# What does this bacterial helical surface ask of a nanobody?

What is the target? It is a DUF2470 domain-containing protein from Micrococcales, an order of bacteria; the sequence shown may be only one domain of it.

Target sequence: MFEPPDDVVAFIADYMNETHQDALAEIAVAHGASARSARIVGMSGAVLTLAVIDAGGARQDVDIPWPAPLSAREDIRRHLQEMQEEARFGRS

What does the site look like? It is mostly helical. One stretch runs from Phe11 to Ala23, with His20 in a loop, and the other from Arg73 to Glu85. Greasy residues (Phe11, Ile12, Met16, Leu80) sit among acids (Asp14, Glu18, Glu74, Glu85) and the bases Arg73 and Arg77. Tyr15 lies near the middle of the first stretch.

What is the binder? It is a nanobody, a single antibody domain that usually binds through three loops, CDR1, CDR2 and CDR3. Its residues are numbered sequentially along the chain.

Starting binder sequence: EVQLVESGGGLVQAGGSLRLSCVASGIDGFEGIMAWYRQPPGNERDWVATIRHRTTTYADSVKGRFTVSRDNAKNTLYLQMNSLEPEDTATYYCWDGMDDIWGQGTLVTVSS

A model of the two together, with the target as the first chain:
Amino acid sequence: MFEPPDDVVAFIADYMNETHQDALAEIAVAHGASARSARIVGMSGAVLTLAVIDAGGARQDVDIPWPAPLSAREDIRRHLQEMQEEARFGRS
Amino acid sequence: EVQLVESGGGLVQAGGSLRLSCVASGIDGFEGIMAWYRQPPGNERDWVATIRHRTTTYADSVKGRFTVSRDNAKNTLYLQMNSLEPEDTATYYCWDGMDDIWGQGTLVTVSS
Repeated sequence: MFEPPDDVVAFIADYMNETHQDALAEIAVAHGASARSARIVGMSGAVLTLAVIDAGGARQDVDIPWPAPLSAREDIRRHLQEMQEEARFGRS
Repeated sequence: EVQLVESGGGLVQAGGSLRLSCVASGIDGFEGIMAWYRQPPGNERDWVATIRHRTTTYADSVKGRFTVSRDNAKNTLYLQMNSLEPEDTATYYCWDGMDDIWGQGTLVTVSS
């Protein structure tokens, strides 16, 4: 299992939180969260951790399992894409 | 796996222009952070330009002369280099910041 170093986590989270918040919210909703918005606040080899804000403004952190445990850094982007595609297009 | 292949380098007279291409394979989905770096002969690799979503940033030495752009349909990153100077002579590398992958480089030589 690849455990992403803190600097890798920070780098990827900063990009996703700035430019892909809608994708993160979609992922959170697909995993049962009541999410108006979501931001990455952590990740491990096993889970993506999102800070989720619901419609009433309440915040909670949720751990969402990766589709498979991370094997390499490249899995992070690939899994995020897969999770978002499943959230968006798997409903149709 | 992600692979990056640069092309478009060559010999050009000072004041001339070149366009470099970086074709990415294995990248599918999220717009990433991609950048151009250059390594002058006998020197360290220097940052040139970054594209982050639709926002571009440039090193001071190239601002106004170089333009980075991306064609997502072709998975290709471009560097348009205008008003080239001999100091721009370097091997130019494409970098994918999301996966930390480098291309092999393409040599640009600017003659005075």

How should the steps be read? Structures and outcomes alike are computed, not measured, and whether any of these designs really binds is unknown. Each step changes the reference, meaning the best design so far, which at first is the starting binder. A change is carried forward only if it is predicted to improve on the reference.

## 1. Phe30 and Ile33 in CDR1

What happens when two greasy CDR1 residues become threonine? The mutations are p.Phe30Thr and p.Ile33Thr. In the reference, Phe30 packs against target Met16, His20, Ala23, Leu80 and Gln81, while Ile33 rests on target Phe11 and Tyr15.

Result: The pair is predicted to be strongly damaging, and the reference stays as it is. The model gives no trustworthy placement for either threonine, so their contacts are unknown. Threonine is smaller and more polar, which probably suits these greasy surroundings poorly, though the two effects cannot be separated.

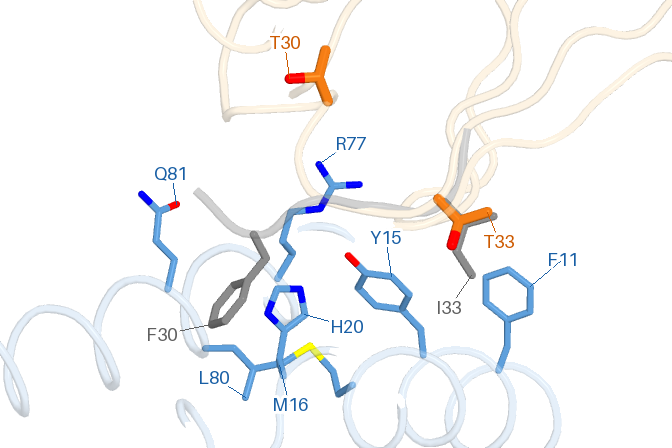
Close-up of p.Phe30Thr and p.Ile33Thr laid onto the earlier design's pose, with the old side chains gray, the new ones orange, and target residues including Phe11, Tyr15, Met16 and Leu80 blue. Each close-up shows one of several predicted models, with close polar atoms joined by dashes; some don't hold up in repeat predictions, and the text doesn't count them.

## 2. Glu31 in CDR1 and Asp96 in CDR3

Can one acid be shortened while another is turned into a base? The mutations are p.Glu31Asp and p.Asp96Arg. Glu31 uses its backbone to hydrogen-bond target Tyr15, and Asp96 forms a salt bridge with target Arg77.

Result: Predicted binding is greatly reduced, so neither mutation is kept. No reliable position emerges for the new residues. Arg96 would bring a positive charge towards the positive Arg77, a likely source of trouble, but the share due to Asp31 is unresolved.

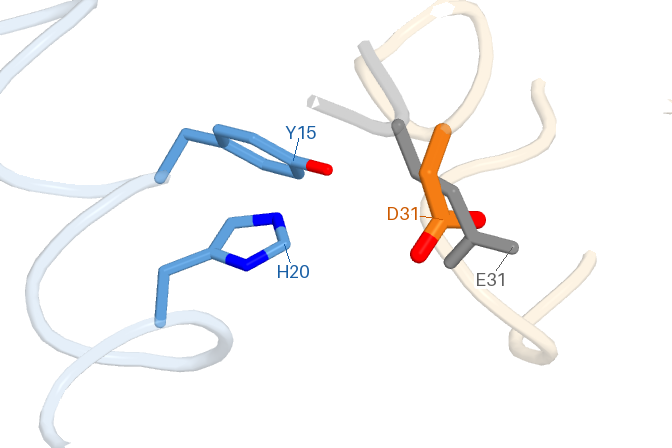
Close-up of p.Glu31Asp laid onto the earlier design's pose, with target residues Tyr15 and His20.

## 3. Asp28 and Ile33 in CDR1

What if CDR1 is trimmed at two places? The mutations are p.Asp28Gly and p.Ile33Val. The backbone of Asp28 hydrogen-bonds target Gln81; Ile33 packs against target Phe11 and Tyr15.

Result: This combination is predicted to be severely harmful, and the reference is unchanged. The modelled interface is too uncertain to read new contacts from it. Both replacements are smaller, so lost bulk may contribute, but the earlier contacts do not show which change matters more.

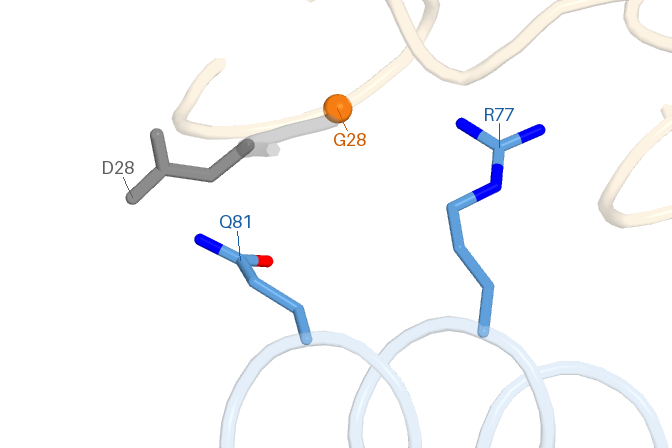
Close-up of p.Asp28Gly laid onto the earlier design's pose, with target residues Arg77 and Gln81.

## 4. Asp28 and Gly29 in CDR1

Would larger side chains at the start of CDR1 reach more of the target? The mutations are p.Asp28Tyr and p.Gly29His. Asp28 offers its backbone hydrogen bond to target Gln81, and Gly29 makes only slight contact with that same glutamine.

Result: Far from helping, the larger pair is predicted to be very damaging, and it is dropped. Neither new side chain is placed with any certainty. Both are much bulkier than what they replace, so crowding is a reasonable inference, without saying which residue causes it.

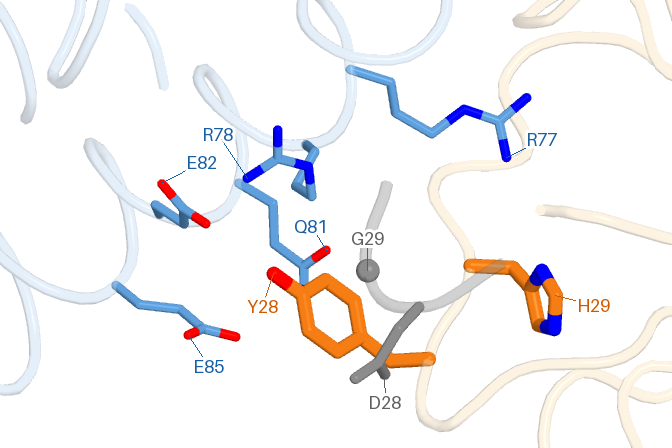
Close-up of p.Asp28Tyr and p.Gly29His laid onto the earlier design's pose, with target residues including Arg77, Gln81 and Glu85.

## 5. Phe30 in CDR1 and Gly97 in CDR3

Can a polar ring replace a greasy one while CDR3 gains a side chain? The mutations are p.Phe30His and p.Gly97Asn. Phe30 packs against target Met16, His20, Ala23, Leu80 and Gln81. Gly97 makes a backbone hydrogen bond to target Arg73.

Result: Predicted binding is reduced by a wide margin, and the reference holds. The model is not sure where His30 or Asn97 would sit. Histidine is aromatic but more polar than phenylalanine, which may fit this patch less well; Asn97 could equally be to blame.

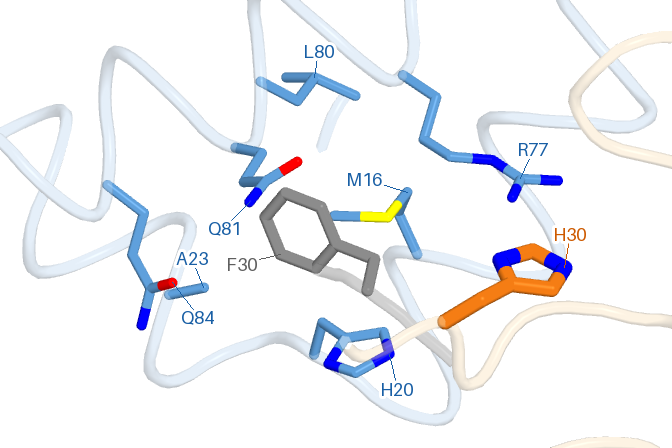
Close-up of p.Phe30His laid onto the earlier design's pose, with target residues including Met16, His20, Leu80 and Gln81.

## 6. Gly29 in CDR1

How does position 29 respond to a modest side chain, tested alone? The mutation is p.Gly29Thr. The glycine only grazes target Gln81.

Result: The single change is predicted to be strongly harmful and is not carried forward. Threonine receives no dependable placement. So slight a contact does not explain so large a loss; the added bulk may be the problem.

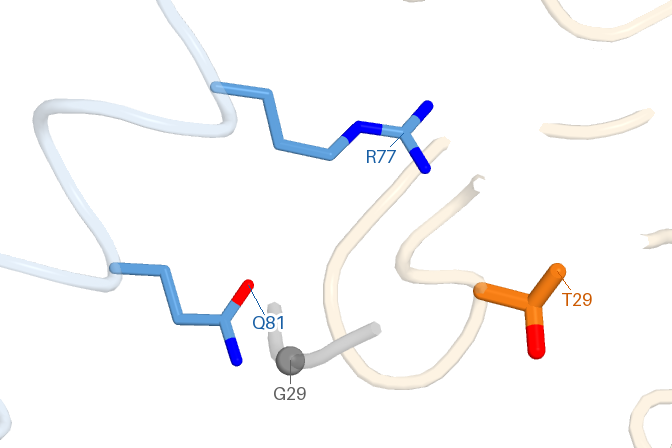
Close-up of p.Gly29Thr laid onto the earlier design's pose, with target residues Arg77 and Gln81.

## 7. Asp100 in CDR3

Does the charge at position 100 matter? The mutation is p.Asp100Asn, which keeps the size nearly the same but removes the negative charge. Asp100 lies beside target Arg73, with only a light touch.

Result: It is predicted to be highly damaging, so Asp100 remains. No new contact can be read with confidence. Losing an acid next to a basic arginine is a plausible reason, although the light contact alone would not suggest a loss this large.

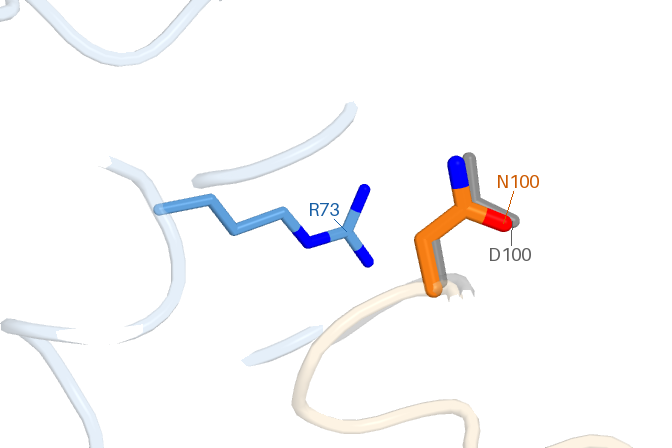
Close-up of p.Asp100Asn laid onto the earlier design's pose, with target residue Arg73.

## 8. Gly97 in CDR3

Can Gly97 take a greasy side chain? The mutation is p.Gly97Val. Here the glycine's backbone hydrogen-bonds target Arg73.

Result: Predicted binding falls sharply, and the glycine is retained. The placement of Val97 is too doubtful to interpret. Valine also has a backbone, so the extra bulk is the likelier obstacle.

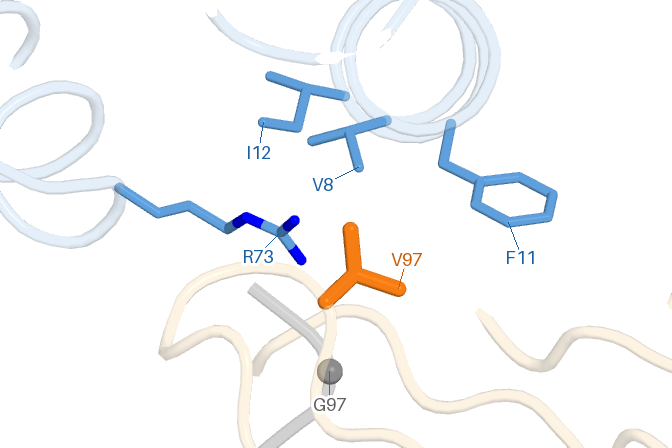
Close-up of p.Gly97Val, with target residues Val8, Phe11, Ile12 and Arg73.

## 9. Arg52 in CDR2

Could an aromatic residue do the work of Arg52? The mutation is p.Arg52Phe. The arginine forms salt bridges with target Asp14 and Glu18, hydrogen-bonds the backbone of Asp14 with its side chain, and packs against Tyr15.

Result: The swap is predicted to be severely damaging, and the reference keeps its arginine. Phe52 has no clear modelled position. It has no positive charge to offer the two acids, which probably costs more than any stacking on Tyr15 could repay.

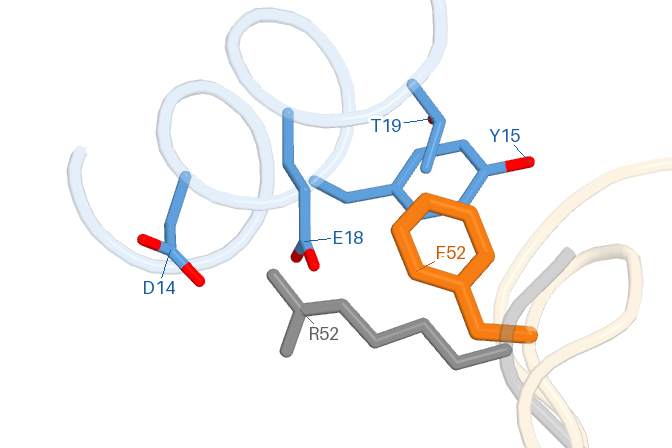
Close-up of p.Arg52Phe laid onto the earlier design's pose, with target residues Asp14, Tyr15, Glu18 and Thr19.

## 10. Asp96 and Ile101 in CDR3

What if Asp96 becomes neutral while a nearby greasy residue changes shape? The mutations are p.Asp96Gln and p.Ile101Leu. Asp96 is salt-bridged to target Arg77, whereas Ile101 merely brushes target Glu74.

Result: Together they are predicted to be very harmful, and both are set aside. The model cannot fix where the replacements go. Glutamine cannot form the salt bridge to Arg77, which offers a likely reason, but the part played by Leu101 is not isolated.

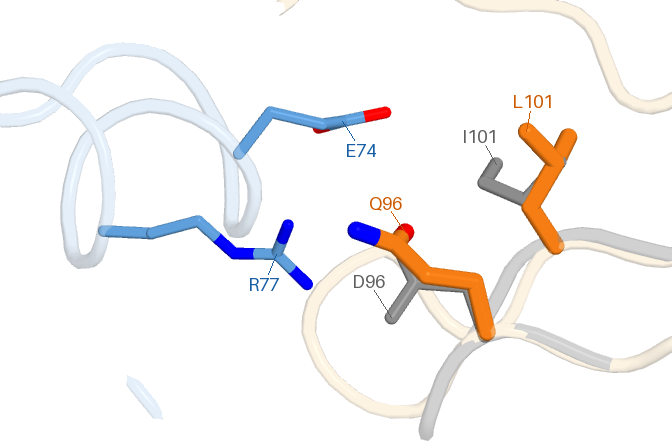
Close-up of p.Asp96Gln and p.Ile101Leu laid onto the earlier design's pose, with target residues Glu74 and Arg77.

## 11. Ile27 in CDR1

Does Ile27 need to be greasy? The mutation is p.Ile27Thr. The isoleucine packs against target Arg77.

Result: This one is predicted to be damaging, and Ile27 stays. Thr27 lacks a confident placement. Threonine is smaller and more polar, so weaker packing against the arginine is a reasonable guess.

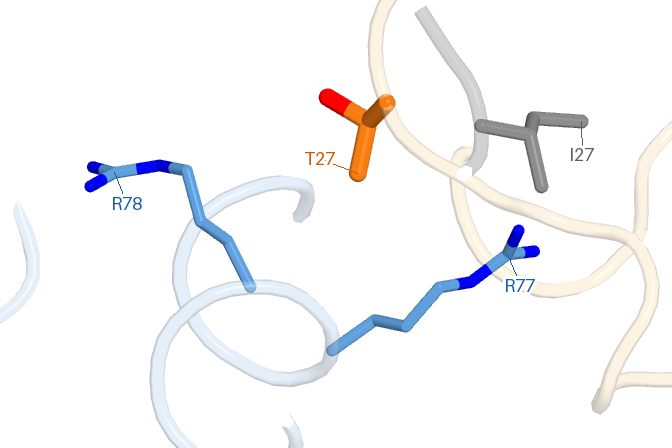
Close-up of p.Ile27Thr laid onto the earlier design's pose, with target residues Arg77 and Arg78.

## 12. Arg52 in CDR2

And if Arg52 is replaced by a greasy residue without a ring? The mutation is p.Arg52Leu. At stake are the same salt bridges to target Asp14 and Glu18, the hydrogen bond to the backbone of Asp14, and the packing on Tyr15.

Result: Predicted binding is again greatly reduced, leaving the reference as it was. Where Leu52 would sit remains unclear. Like phenylalanine, leucine is uncharged, so the missing positive charge is the simplest explanation for both results.

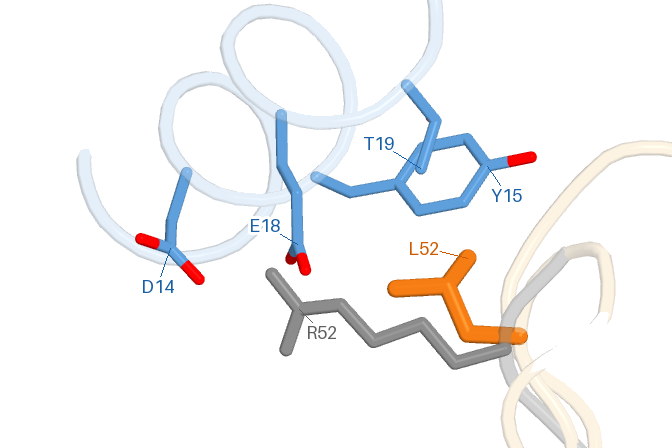
Close-up of p.Arg52Leu laid onto the earlier design's pose, with target residues Asp14, Tyr15, Glu18 and Thr19.

## 13. Gly29 in CDR1

Does position 29 accept a greasy side chain rather than a polar one? The mutation is p.Gly29Ile. The original glycine has only its slight contact with target Gln81.

Result: It is predicted to be strongly damaging and goes no further. The pose around Ile29 cannot be trusted. Threonine and isoleucine differ in polarity but both add bulk, which makes size the more likely issue.

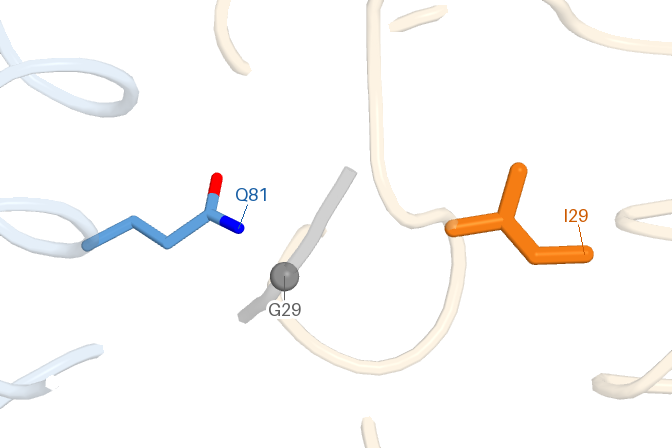
Close-up of p.Gly29Ile laid onto the earlier design's pose, with target residue Gln81.

## 14. Gly97 in CDR3

What does a polar ring do at position 97? The mutation is p.Gly97His, replacing the glycine whose backbone hydrogen-bonds target Arg73.

Result: The histidine is predicted to be highly harmful, and Gly97 persists in the reference. No firm contacts can be assigned to it. As with valine, added size is a likely cause.

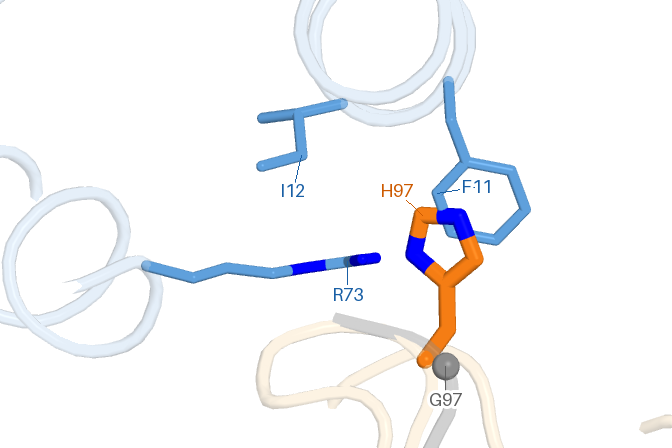
Close-up of p.Gly97His laid onto the earlier design's pose, with target residues Phe11, Ile12 and Arg73.

## 15. Ile33 in CDR1 and His53 in CDR2

What if Ile33 becomes proline while His53 loses its side chain? The mutations are p.Ile33Pro and p.His53Gly. Ile33 packs on target Phe11 and Tyr15, and His53 on target Thr19.

Result: The pair is predicted to be advantageous, and both mutations enter the reference. Pro33 still packs on Phe11 and Tyr15, while Gly53 only skims Tyr15 and Thr19. Arg52 loses its hydrogen bond to the backbone of Asp14. These contacts do not explain the gain, nor does the step show which mutation provides it.

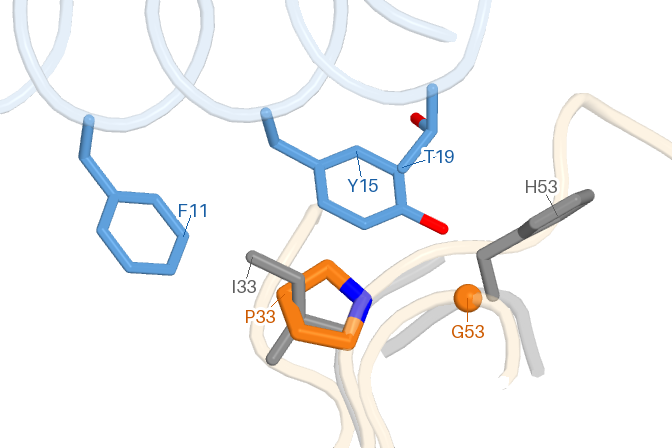
Close-up of p.Ile33Pro and p.His53Gly, with target residues Phe11, Tyr15 and Thr19.

## 16. Phe30 in CDR1

Can a long, charged side chain work at position 30? The mutation is p.Phe30Arg. In the new reference, Phe30 packs against target Met16, His20, Ala23, Leu80, Gln81 and Gln84, and its backbone hydrogen-bonds Arg77.

Result: Predicted binding is reduced severely, so Phe30 stays. The modelled position of Arg30 is not dependable. A positive charge is probably a poor match for a patch containing Met16 and Leu80, with the basic Arg77 close by.

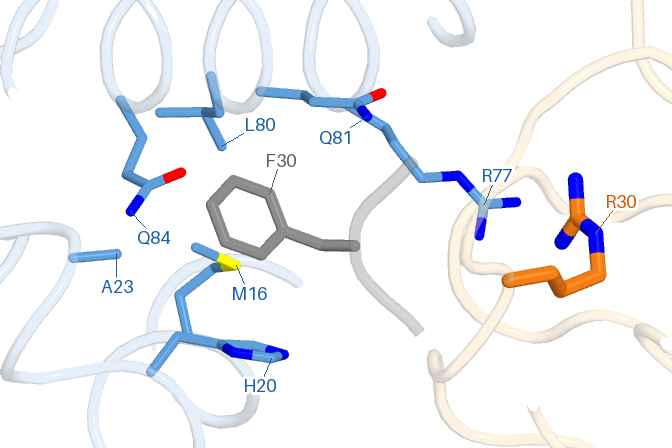
Close-up of p.Phe30Arg laid onto the earlier design's pose, with target residues including Met16, His20, Arg77 and Leu80.

## 17. Gly32 in CDR1 and Asp100 in CDR3

Can Gly32 carry a polar side chain while Asp100 grows longer? The mutations are p.Gly32Asn and p.Asp100Glu. Gly32 lies lightly against target Tyr15 and Arg77; Asp100 has a similarly faint contact with Arg73.

Result: The two together are predicted to be very damaging, and neither is adopted. The new interface is not resolved with confidence. Glutamate keeps the negative charge, so charge loss cannot be the reason here. Both side chains are larger, which may matter, but the slight contacts do not settle it.

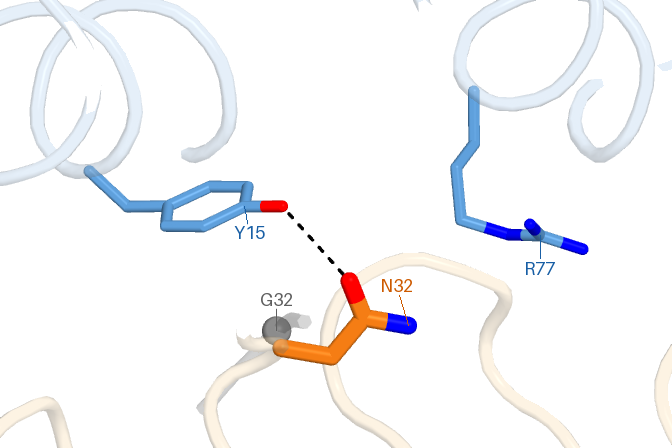
Close-up of p.Gly32Asn, with target residues Tyr15 and Arg77.

## 18. Phe30 in CDR1

Does position 30 need an aromatic ring, or only a greasy side chain? The mutation is p.Phe30Leu. Phe30 packs on target Met16, His20, Ala23, Leu80, Gln81 and Gln84, with a backbone hydrogen bond to Arg77.

Result: Leucine is predicted to be helpful and joins the reference. It packs on Met16, His20, Leu80 and Gln81, and its backbone hydrogen-bonds both Arg77 and Gln81. Nearby, Glu31 now packs on His20 but loses its backbone hydrogen bond to Tyr15. Leucine stays greasy while being smaller, which probably suits the patch.

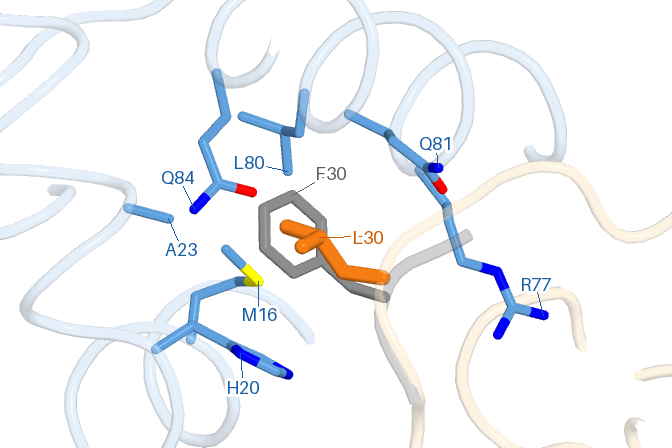
Close-up of p.Phe30Leu, with target residues including Met16, His20, Arg77, Leu80 and Gln81.

## 19. Asp28 and Glu31 in CDR1

What follows when two acids in CDR1 become uncharged? The mutations are p.Asp28Thr and p.Glu31Met. Asp28 lightly touches target Arg78 and Gln81. Glu31 packs on target His20 and hydrogen-bonds it through its backbone.

Result: Predicted binding is improved, and both mutations are kept. Thr28 hydrogen-bonds Gln81 through its backbone, and Gln81 and Glu85 through its side chain. The backbone of Met31 hydrogen-bonds Tyr15 and His20. Removing a negative charge near the acidic Glu85 may help, but the two mutations are not tested apart.

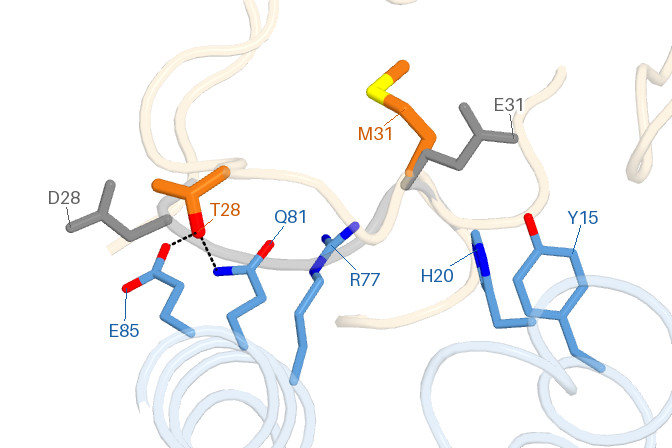
Close-up of p.Glu31Met and p.Asp28Thr, with target residues Tyr15, His20, Arg77, Gln81 and Glu85.

## Which design comes out best?

The best design is the reference after step 19. It carries p.Asp28Thr, p.Phe30Leu, p.Glu31Met, p.Ile33Pro and p.His53Gly, and is predicted to be far better than the starting binder. Its modelled interface is only moderately confident.

Final binder sequence: EVQLVESGGGLVQAGGSLRLSCVASGITGLMGPMAWYRQPPGNERDWVATIRGRTTTYADSVKGRFTVSRDNAKNTLYLQMNSLEPEDTATYYCWDGMDDIWGQGTLVTVSS

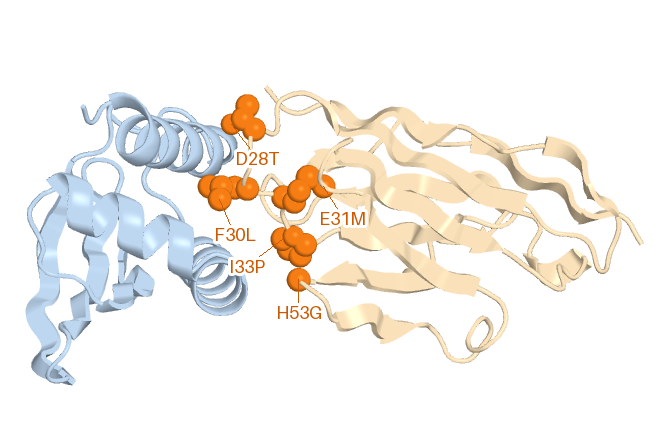
The whole final complex, with the target pale blue, the binder pale orange, and the side chains that differ from the start shown as orange spheres.

## What does this target want from a binder?

Which positions carry the predicted interface? CDR1 covers much of it, from residue 27 to 33, with Arg52 in CDR2 and residues 96 to 100 in CDR3 completing it.

What belongs in CDR1? The predictions favor a greasy, uncharged residue at position 30, facing target Met16 and Leu80. Leucine improves on phenylalanine, so a ring is not essential; arginine fails alone, and threonine and histidine fail in pairs. Ile27 is better kept than changed to threonine. Position 33 works with proline against Phe11 and Tyr15, although that result is shared with Gly53. Threonine at 28 and methionine at 31 are favored as a pair, with Thr28 reaching Gln81 and Glu85.

Where does charge matter? Arg52 appears important: both uncharged replacements are strongly damaging, and in the final model it pairs with Glu18. An acid at 96 suits Arg77, though both replacements there are tested alongside other mutations. Asp100, near Arg73, is best left alone: asparagine fails by itself, and glutamate fails together with Asn32.

What should be avoided? Side chains at Gly29 and Gly97 are poor choices, since every one tried is predicted to be strongly damaging, whether alone or in a pair. Asparagine at Gly32 is doubtful but not isolated. Met98 is never varied; it packs on Ile12, Tyr15, Met16 and Arg77 in the final model, so keeping it is sensible. One possible flaw remains: binder Glu1 lies near target Glu74, and like charges repel.